# Reading an antibody interface with an MCM protein

The target is a minichromosome maintenance (MCM) C-terminal domain-containing protein from Thermoprotei, possibly one domain of it: MARRYETVLRCIANGSNSWGRVLRCLEDEEGSTISSSVLHNIITNLEKLSIIKDYEFLDPIYREASKRLKG

The starting binder is an antibody Fv: VH: EVQLVQSGAEVKKPGESLKISCKGSGYTFTRLLVGWVRQMPGKGLEWMGIIELGDSATRYSPSFQGQVTISADKSITTAYLQWSSLKASDTAMYYCARDDYEANALLAHWGQGTLVTVSS VL: DIVMTQTPLSSPVTLGQPASISCRSSQSVVDDYDINLLYWLQQRPGQPPRLLIYEASKRFSGVPDRFSGSGAGTDFTLKISRVEAEDVGVYYCMQGLQEPYTFGGGTKVEIK

Backbone model:
């Protein structure tokens, strides 16, 4: 699993529930600025895979697993 | 179907304030990223910044930071671009553009543009 | 800032013949997942820009298949296989890897 996708999932699992919160969480983990286009692609792809919708996990077991992702 | 409708053309004098709008219609989403793009007369395109309407998270191009304010009212699906004191050099066409929620694309759907003319 | 350089500045084309537009970036526009964050926009006279191509080579919804994008890294090409009268306008490339997003200077396509 790609490192940024895992970080975004961990951010959402730990309560980042808006665009700005997820972006800030990802940037804090990376130590650098992340383009809005990069995050857009990650969120869009995660929604297409039915893993999340509107910053919520569709399966709570997946949310718990995502809290343990390290990057 | 995604549509962006911008407010009408403006004729202003230097020193006046202005707030123009970009209203989305059709389907409402929790994620709606609206960018603002300037096109000076006879020139190319310049990205000014971007806002996510749901939480008003905003990013500016360094060239426009402190020069304009980008804001939103999510209750009416509207983004705004605002000047506190217009200059003649602000004369330009201003476009808003939003992301596509299925394609991996920002600036995918464009408004019709708002012409701002600033002259004495 | 990533500088985007387009050539040619003007491309007069005979109706029905192909057109080719080059875009070069000052640094790679590839993300960590090997996706080229490169876009092509069309601006017909008097109209707003319109997205043609995203991810360097994917046609956006409603874009005719005579438009194709190719390239990777720092070198990209937009091709129009058979230019039609409605294709007159200015074409821009844009990179989305790094903010501020930056555009090429534009290429004017016109019928000669």
């Amino acid at each position: 699993m790609a490192r940024r996708y895992e970080t975004v999932l961990r951010c959402i699992a730990n309560g980042s529930n808006s665009w700005g919160r997820v972006l800030r969480c990802l940037e804090d983990e990376e130590g650098s600025t992340i383009s809005s286009s990069v995050l857009h692609n990650i969120i869009t792809n995660l929604e297409k895979l039915s893993i999340i919708k509107d910053y919520e996990f569709l399966d709570p077991i997946y949310r718990e697993a995502s809290k343990r992702l390290k990057g | 179907e995604v549509q962006l409708v911008q407010s009408g053309a403006e004729v202003k004098k230097p020193g006046e304030s202005l707030k123009i709008s970009c209203k989305g219609s059709g389907y409402t989403f929790t994620r709606l990223l609206v960018g603002w793009v300037r096109q000076m007369p006879g020139k190319g395109l310049e990205w000014m910044g971007i806002i996510e309407l749901g939480d008003s998270a905003t990013r500016y191009s360094p060239s426009f930071q402190g020069q304009v304010t980008i804001s939103a009212d999510k209750s009416i699906t509207t983004a705004y671009l605002q000047w506190s004191s217009l200059k003649a050099s602000d004369t330009a066409m201003y476009y808003c553009a939003r992301d596509d929620y299925e394609a991996n694309a920002l600036l995918a759907h464009w408004g019709q543009g708002t012409l701002v003319t600033v002259s004495s | 800032d990533i500088v985007m350089t387009q050539t040619p500045l003007s491309s007069p084309v005979t109706l029905g013949q192909p057109a080719s537009i080059s875009c070069r970036s000052s640094q790679s526009v590839v993300d960590d997942y090997d996706i080229n964050l490169l876009y092509w926009l069309q601006q017909r006279p008097g109209q707003p820009p319109r997205l043609l191509i995203y991810e360097a080579s994917k046609r956006f919804s409603g874009v005719p298949d005579r438009f194709s994008g190719s390239g990777a890294g720092t070198d990209f090409t937009l091709k129009i296989s058979r230019v039609e009268a409605e294709d007159v306008g200015v074409y821009y490339c844009m990179q989305g890897l790094q903010e501020p997003y930056t555009f090429g200077g534009g290429t004017k396509v016109e019928i000669k």

The site is largely helical. VH meets the target around Trp19 and from Ser36 to Lys48, while VL covers Ser35 to Ser37 and reaches Arg4. Binder residues always carry VH or VL, and all others are the target's. Numbering runs sequentially along each chain.

Every structure and binding outcome here is computed, not measured. Each design is built on the best so far, called the reference, and compared with it.

## Design 1

Problem: What's the verdict on VL Tyr101 to Phe?

Solution: Favourable: predicted binding improves. The tyrosine hydrogen-bonds to Ser35 and the backbone of Ser36 and Ser37. Phenylalanine gives up those bonds but still rests against Ser37. Burying a hydroxyl costs it its water, and perhaps these bonds do not repay that cost. This becomes the reference.

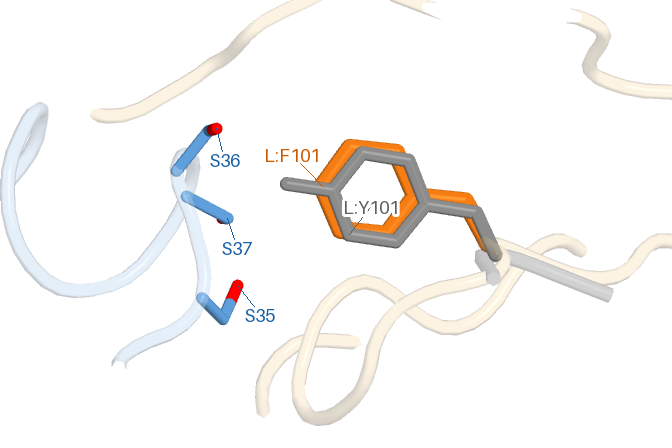
VL Tyr101 to Phe beside Ser35, Ser36 and Ser37, with the old side chain gray, the new one orange and target residues blue. Throughout, dashed lines are the polar contacts of just the one model drawn; the discussion ignores those that don't recur across predictions.

## Design 2

Problem: Does VH Glu52 to Gln reduce binding?

Solution: Yes, predicted binding falls sharply, so the reference stays. Glutamate lies against Trp19, whereas glutamine meets Leu23. Elsewhere, VH Arg31 loses Ile43 and Thr44. Since the two side chains are nearly the same size, the lost charge or altered hydrogen bonding probably unsettles how VH sits.

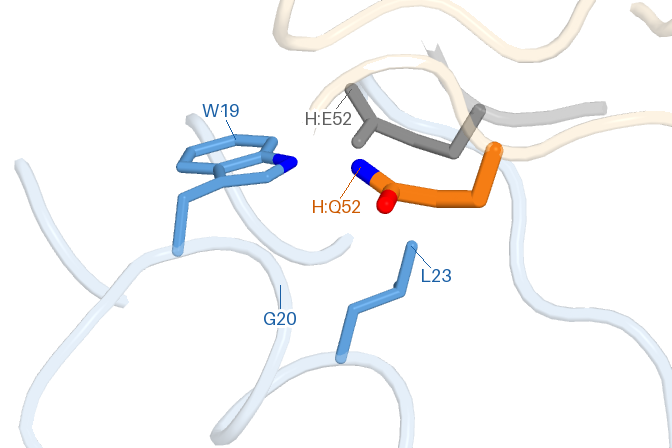
VH Glu52 to Gln near Trp19, Gly20 and Leu23, with the old binder laid onto the new pose.

## Design 3

Problem: What would you expect from VH Ala105 to Ser, VL Tyr33 to Asp and VL Gly96 to Thr together?

Solution: Expect stronger binding, probably. VL Thr96 keeps the backbone bond to Ser35 and adds a hydrogen bond to Ser37, a natural pairing of small polar residues. VH Ser105, like the alanine, only grazes His40. VL Asp33 gives up the tyrosine's packing against Ala2 and Tyr5 and its bond to the Arg4 backbone.

Elsewhere, VH Tyr101 gains contacts with Thr44 and Lys48, while VH Asp100 loses its backbone bond to His40. This comparison cannot credit any single swap, and all three enter the reference.

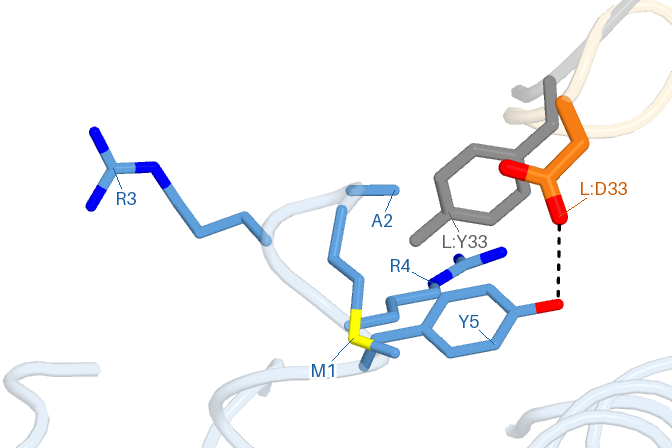
VL Tyr33 to Asp beside the target's Met1 to Tyr5.

## Design 4

Problem: After VL Asp33 goes back to Tyr, how well does the binder bind?

Solution: About as well as before, by prediction. The ring recovers Tyr5 and the bond to the Arg4 backbone, to no evident benefit. The previous gain therefore probably comes from VH Ser105, VL Thr96 or both. The reference keeps aspartate.

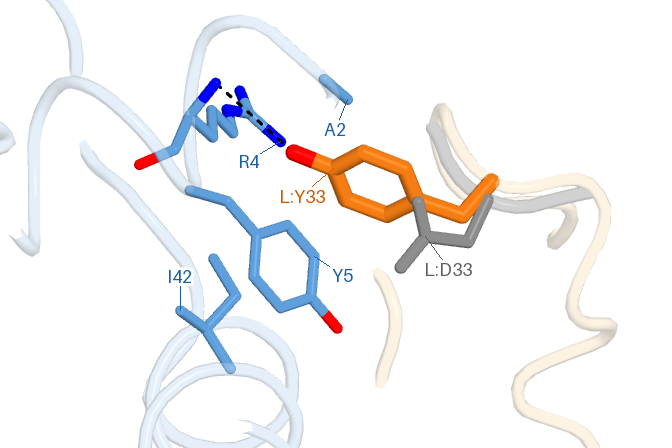
VL Asp33 to Tyr near Ala2, Arg4, Tyr5 and Ile42.

## Design 5

Problem: So if I introduce VH Glu52 to Ile, VH Asn104 to Thr and VL Asp31 to Tyr, does binding go down?

Solution: Yes, predicted binding drops, and the reference stands. VH Ile52 still touches Trp19. VH Thr104 keeps the bonds to Asn45 and Lys48, and VL Tyr31 gains packing against Arg4 and Val38. These local contacts do not explain the drop. However, VH Arg31 and VH Leu33 both lose Trp19, so poorer coverage of that ring may contribute.

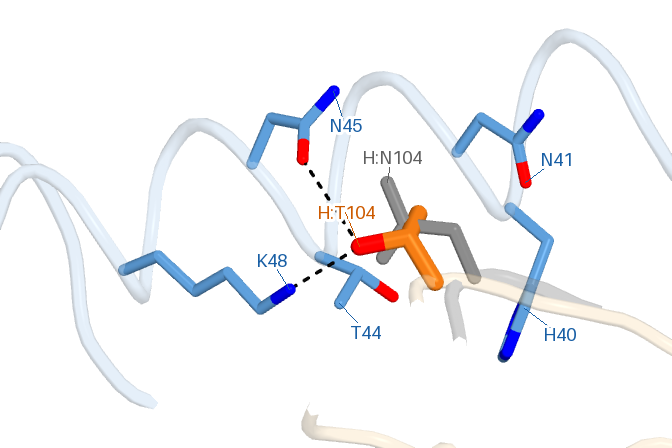
VH Asn104 to Thr among Asn41, Thr44, Asn45 and Lys48.

## Design 6

Problem: VH Arg31 to Tyr, VH Tyr101 to Phe and VL Asp33 to Tyr: keep or toss?

Solution: Toss; predicted binding is far worse. The binder cannot be placed reliably, so we have only the old contacts to reason from. VH Arg31 lies against Trp19 and Ile43, hydrogen-bonds to Thr44 and forms a salt bridge with Glu47. Tyrosine has neither its charge nor its flexibility. That makes this swap the likeliest cause, though it is not isolated: the VL swap is neutral alone, and VH Phe101 lacks only a hydroxyl.

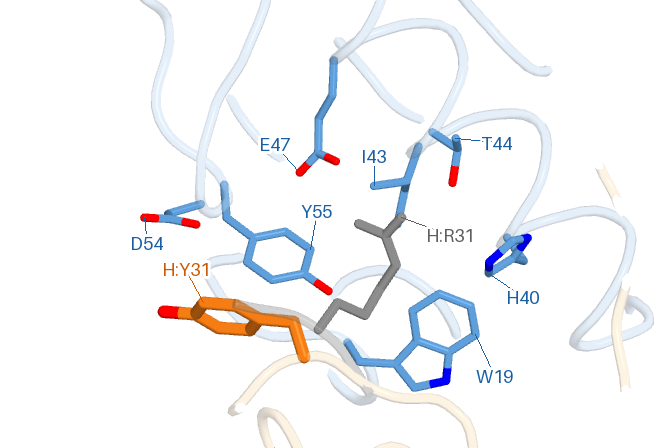
VH Arg31 to Tyr near Trp19, Ile43, Thr44 and Glu47, with the variant laid onto the earlier design's pose.

## Design 7

Problem: What's the verdict on VH Asp55 to His?

Solution: Unfavourable, with much weaker predicted binding. Aspartate hydrogen-bonds to Ser18 and the backbone of Trp19 and Gly20, where a helix begins. A small carboxylate suits the free backbone NH groups at such a spot. Histidine touches Ser18 but makes none of these bonds, which plausibly explains the loss. VH Thr30 also lets go of Asp54. We keep aspartate.

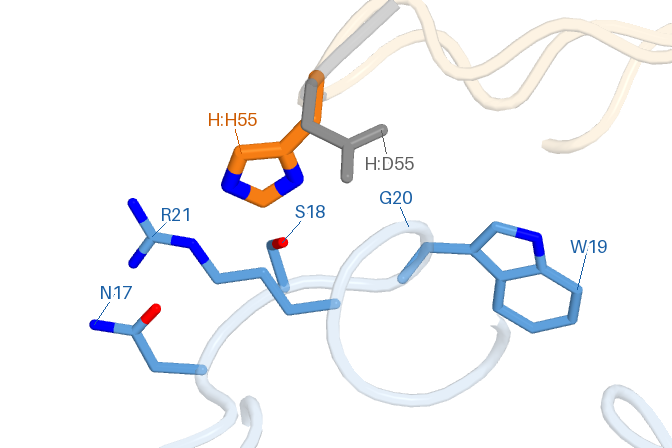
VH Asp55 to His beside the target's Asn17 to Arg21.

## Design 8

Problem: Does VL Leu37 to Thr reduce binding?

Solution: Yes, it reduces modelled binding, so leucine stays. Leucine only brushes Ser37, Val38 and Asn41, and threonine makes no lasting contact. VH Thr30 also loses its bond to Asp54. The direct contacts explain little; leucine's nonpolar bulk may support the neighbouring loops.

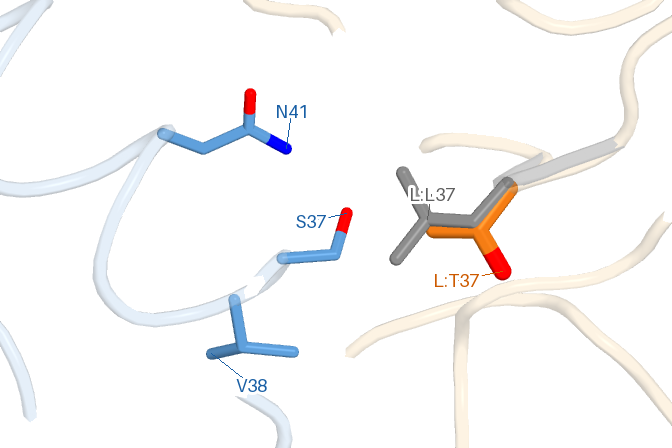
VL Leu37 to Thr near Ser37, Val38 and Asn41.

## Design 9

Problem: What would you expect from VH Leu33 to Ile, VH Tyr101 to His and VL Asp31 to Met?

Solution: Expect roughly unchanged binding. VH Ile33 holds Trp19 but loses His40. VH His101 keeps the backbone bond to Lys48 without the tyrosine's packing against Thr44, Glu47 and Lys48. Meanwhile the longer, nonpolar VL Met31 reaches Met1, Val38 and Asn41. Gains and losses may cancel, or each may be small. The reference is unchanged.

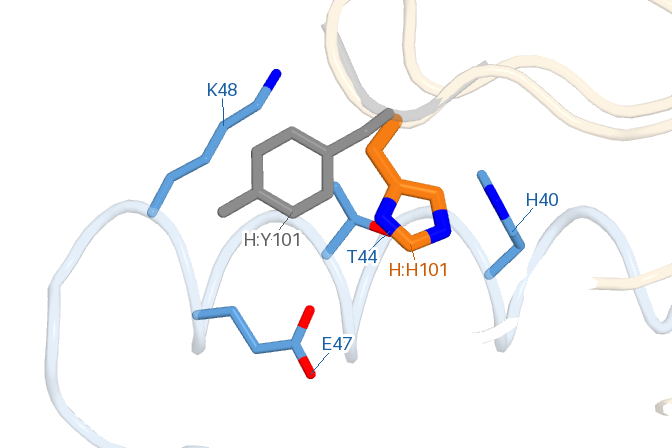
VH Tyr101 to His near His40, Thr44, Glu47 and Lys48.

## Design 10

Problem: After VH Arg31 to Gly, VL Leu37 to Gly and VL Glu99 to Tyr, how well does the binder bind?

Solution: Far less well, by prediction, and in a different pose. VH Gly31 has no side chain to reach Thr44 or Glu47, and VL Gly37 loses the leucine's light touch on the target. VL Tyr99 meets Glu27 and Thr33, whereas glutamate holds Ser35 and Ser36. Removing polar anchors from both chains probably lets the binder shift. None of these swaps is kept.

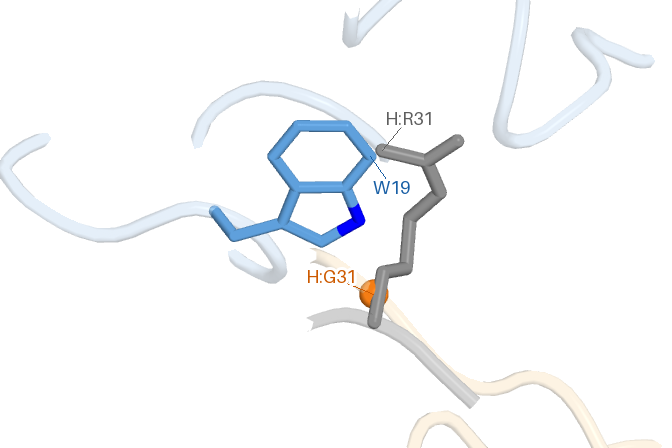
VH Arg31 to Gly near Trp19, with the old binder laid onto the new pose.

## Design 11

Problem: If I introduce VH Asp55 to Phe, VH Tyr101 to Arg and VL Asp32 to Gln, does binding go down?

Solution: Yes, computed binding drops, and the reference holds. VH Phe55 cannot hydrogen-bond to the start of the helix, VH Arg101 only skims Thr44, and VL Gln32 trades a salt bridge with Arg4 for a hydrogen bond and packing. Notice that VH Glu52 takes over the bonds to the Trp19 and Gly20 backbone. This substitute carboxylate may be why the loss is milder than in Design 7.

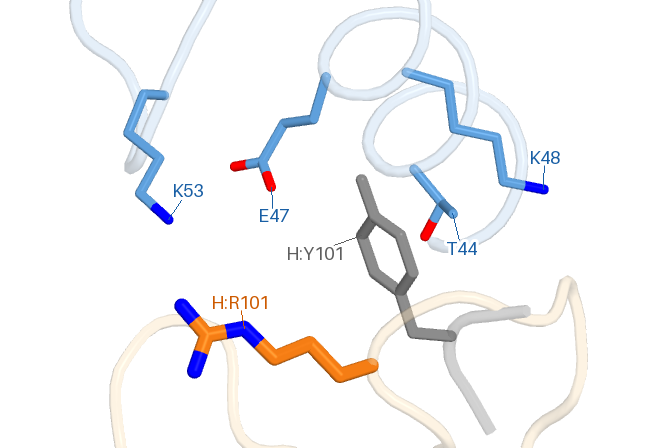
VH Tyr101 to Arg near Thr44, Glu47, Lys48 and Lys53.

## Design 12

Problem: VH Asp99 to Lys, VH Tyr101 to Ile and VL Thr96 to Ile: keep or toss?

Solution: Toss; predicted binding worsens greatly. VH Lys99 reverses the charge beside His40 and bonds to Asn41 instead. VH Ile101 scarcely reaches Thr44 and Lys48, and VL Ile96 touches Ser37 with no hydroxyl to bond to it. VH Arg31 also loses Trp19 and Thr44. The broken polar pairings with His40 and Ser37 are plausible causes, but neither is tested alone.

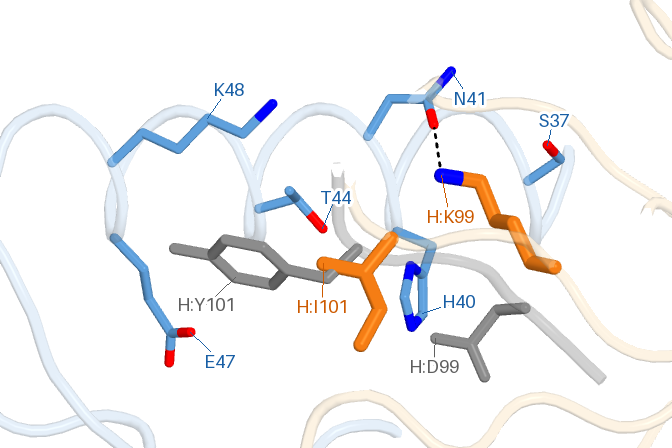
VH Tyr101 to Ile and VH Asp99 to Lys near His40, Asn41, Thr44 and Lys48.

## Design 13

Problem: What's the verdict on VH Tyr101 to Arg by itself?

Solution: Neutral. Predicted binding is about the same, and tyrosine stays. Arginine gives up the packing along Thr44, Glu47 and Lys48 and the backbone bond to Lys48. New hydrogen bonds from the VH Asp100 backbone to His40 and from VL Tyr39 to Ser37 may compensate. The drop in Design 11 therefore probably involves its other swaps.

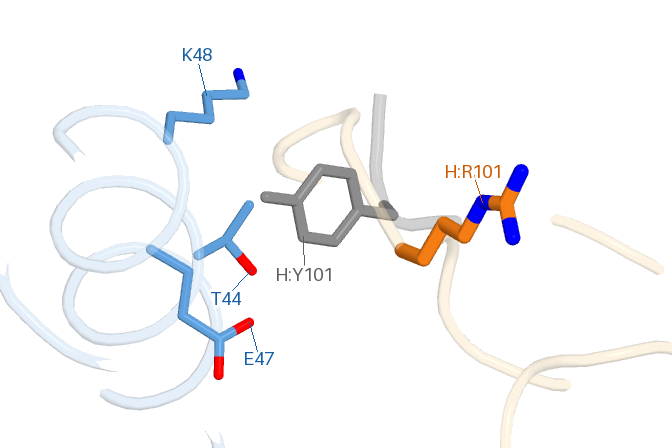
VH Tyr101 to Arg beside Thr44, Glu47 and Lys48.

## Design 14

Problem: Do VH Leu33 to Thr, VH Leu106 to Ile and VL Asp33 to Thr reduce binding?

Solution: No, modelled binding holds. The smaller VH Thr33 loses Trp19 and only grazes His40, while VH Ile106 keeps Ser37 but loses Ser36 and His40. VL Thr33 gains Tyr5. VH Arg31 also leaves Trp19, and VH Ala57 moves against it. Design 5 shows the same exchange around Trp19, so that exchange alone is unlikely to explain the drop there. The reference stays.

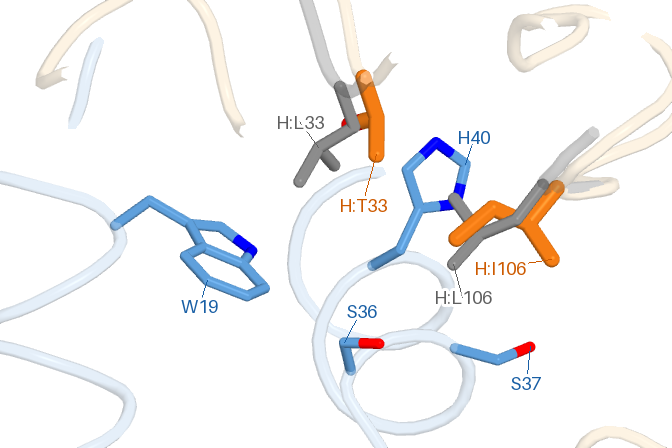
VH Leu106 to Ile and VH Leu33 to Thr near Trp19, Ser36, Ser37 and His40.

## Design 15

Problem: What would you expect from VH Arg59 to Asn, VH Asn104 to Leu and VH Ser105 to His?

Solution: Expect much weaker binding. VH Arg59 spans Leu23, the charge of Glu27 and the Ile34 backbone; the shorter, neutral asparagine bonds only to Ser36. VH Leu104 keeps Thr44 but loses the bonds to Asn45 and Lys48, and VH His105 finds no stable partner. The lost salt bridge and hydrogen bonds probably matter, in unknown shares. All three swaps are dropped.

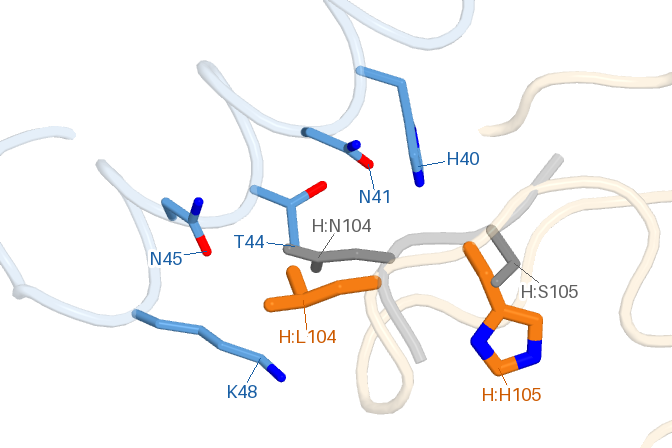
VH Asn104 to Leu and VH Ser105 to His near His40, Thr44, Asn45 and Lys48.

## Design 16

Problem: After VL Glu99 to Asn, how well does the binder bind?

Solution: Far less well, the prediction says. Glutamate rests against Ser35 and hydrogen-bonds to both the side chain and backbone of Ser36. Asparagine holds neither residue, and VH Arg31 also loses Trp19. The position appears to need glutamate's reach, its charge or both, and the reference keeps it.

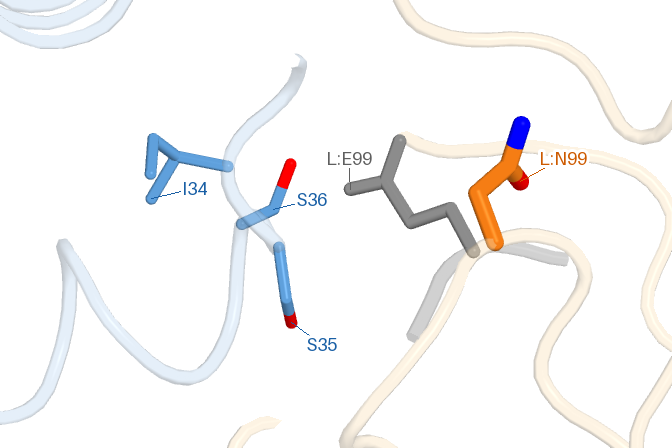
VL Glu99 to Asn beside Ile34, Ser35 and Ser36.

## What this target wants

The best overall is Design 3: VH: EVQLVQSGAEVKKPGESLKISCKGSGYTFTRLLVGWVRQMPGKGLEWMGIIELGDSATRYSPSFQGQVTISADKSITTAYLQWSSLKASDTAMYYCARDDYEANSLLAHWGQGTLVTVSS VL: DIVMTQTPLSSPVTLGQPASISCRSSQSVVDDDDINLLYWLQQRPGQPPRLLIYEASKRFSGVPDRFSGSGAGTDFTLKISRVEAEDVGVYYCMQTLQEPFTFGGGTKVEIK

It carries VL Tyr101 to Phe, VH Ala105 to Ser, VL Tyr33 to Asp and VL Gly96 to Thr. Its predicted binding is far better than the starting binder's, and its interface is modelled with confidence.

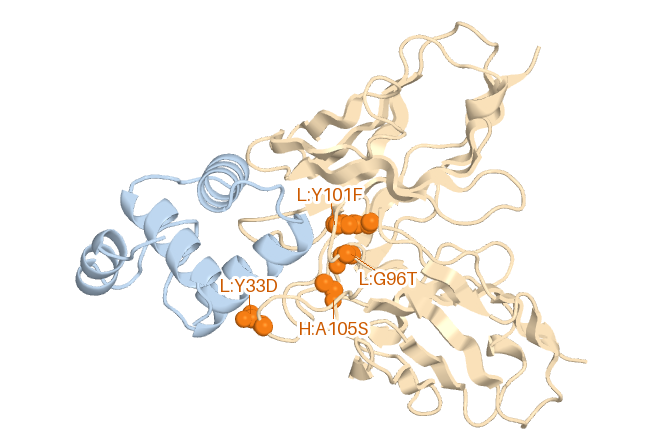
The final complex, with the target pale blue, the binder pale orange and side chains that differ from the start as orange spheres.

The predictions most clearly favour acidic side chains at VH Glu52 beside Trp19, VH Asp55 at the start of that helix, and VL Glu99 at Ser36. Single swaps also favour phenylalanine over tyrosine at VL 101 and leucine over threonine at VL 37.

Combined swaps give less certain support to long, positive side chains at VH Arg31 and VH Arg59, facing Glu47 and Glu27 respectively. The same goes for compact hydrogen-bonding residues: VH Asp99 at His40, VH Asn104 at Asn45 and Lys48, and VL Thr96 at Ser37.

VH 33, VH 101, VH 106 and VL 33 appear to tolerate some variation, so a visible contact need not be an important one. What the predictions disfavour is neutralising, shortening or reversing the charged anchors, even with a swap as conservative as glutamate to glutamine.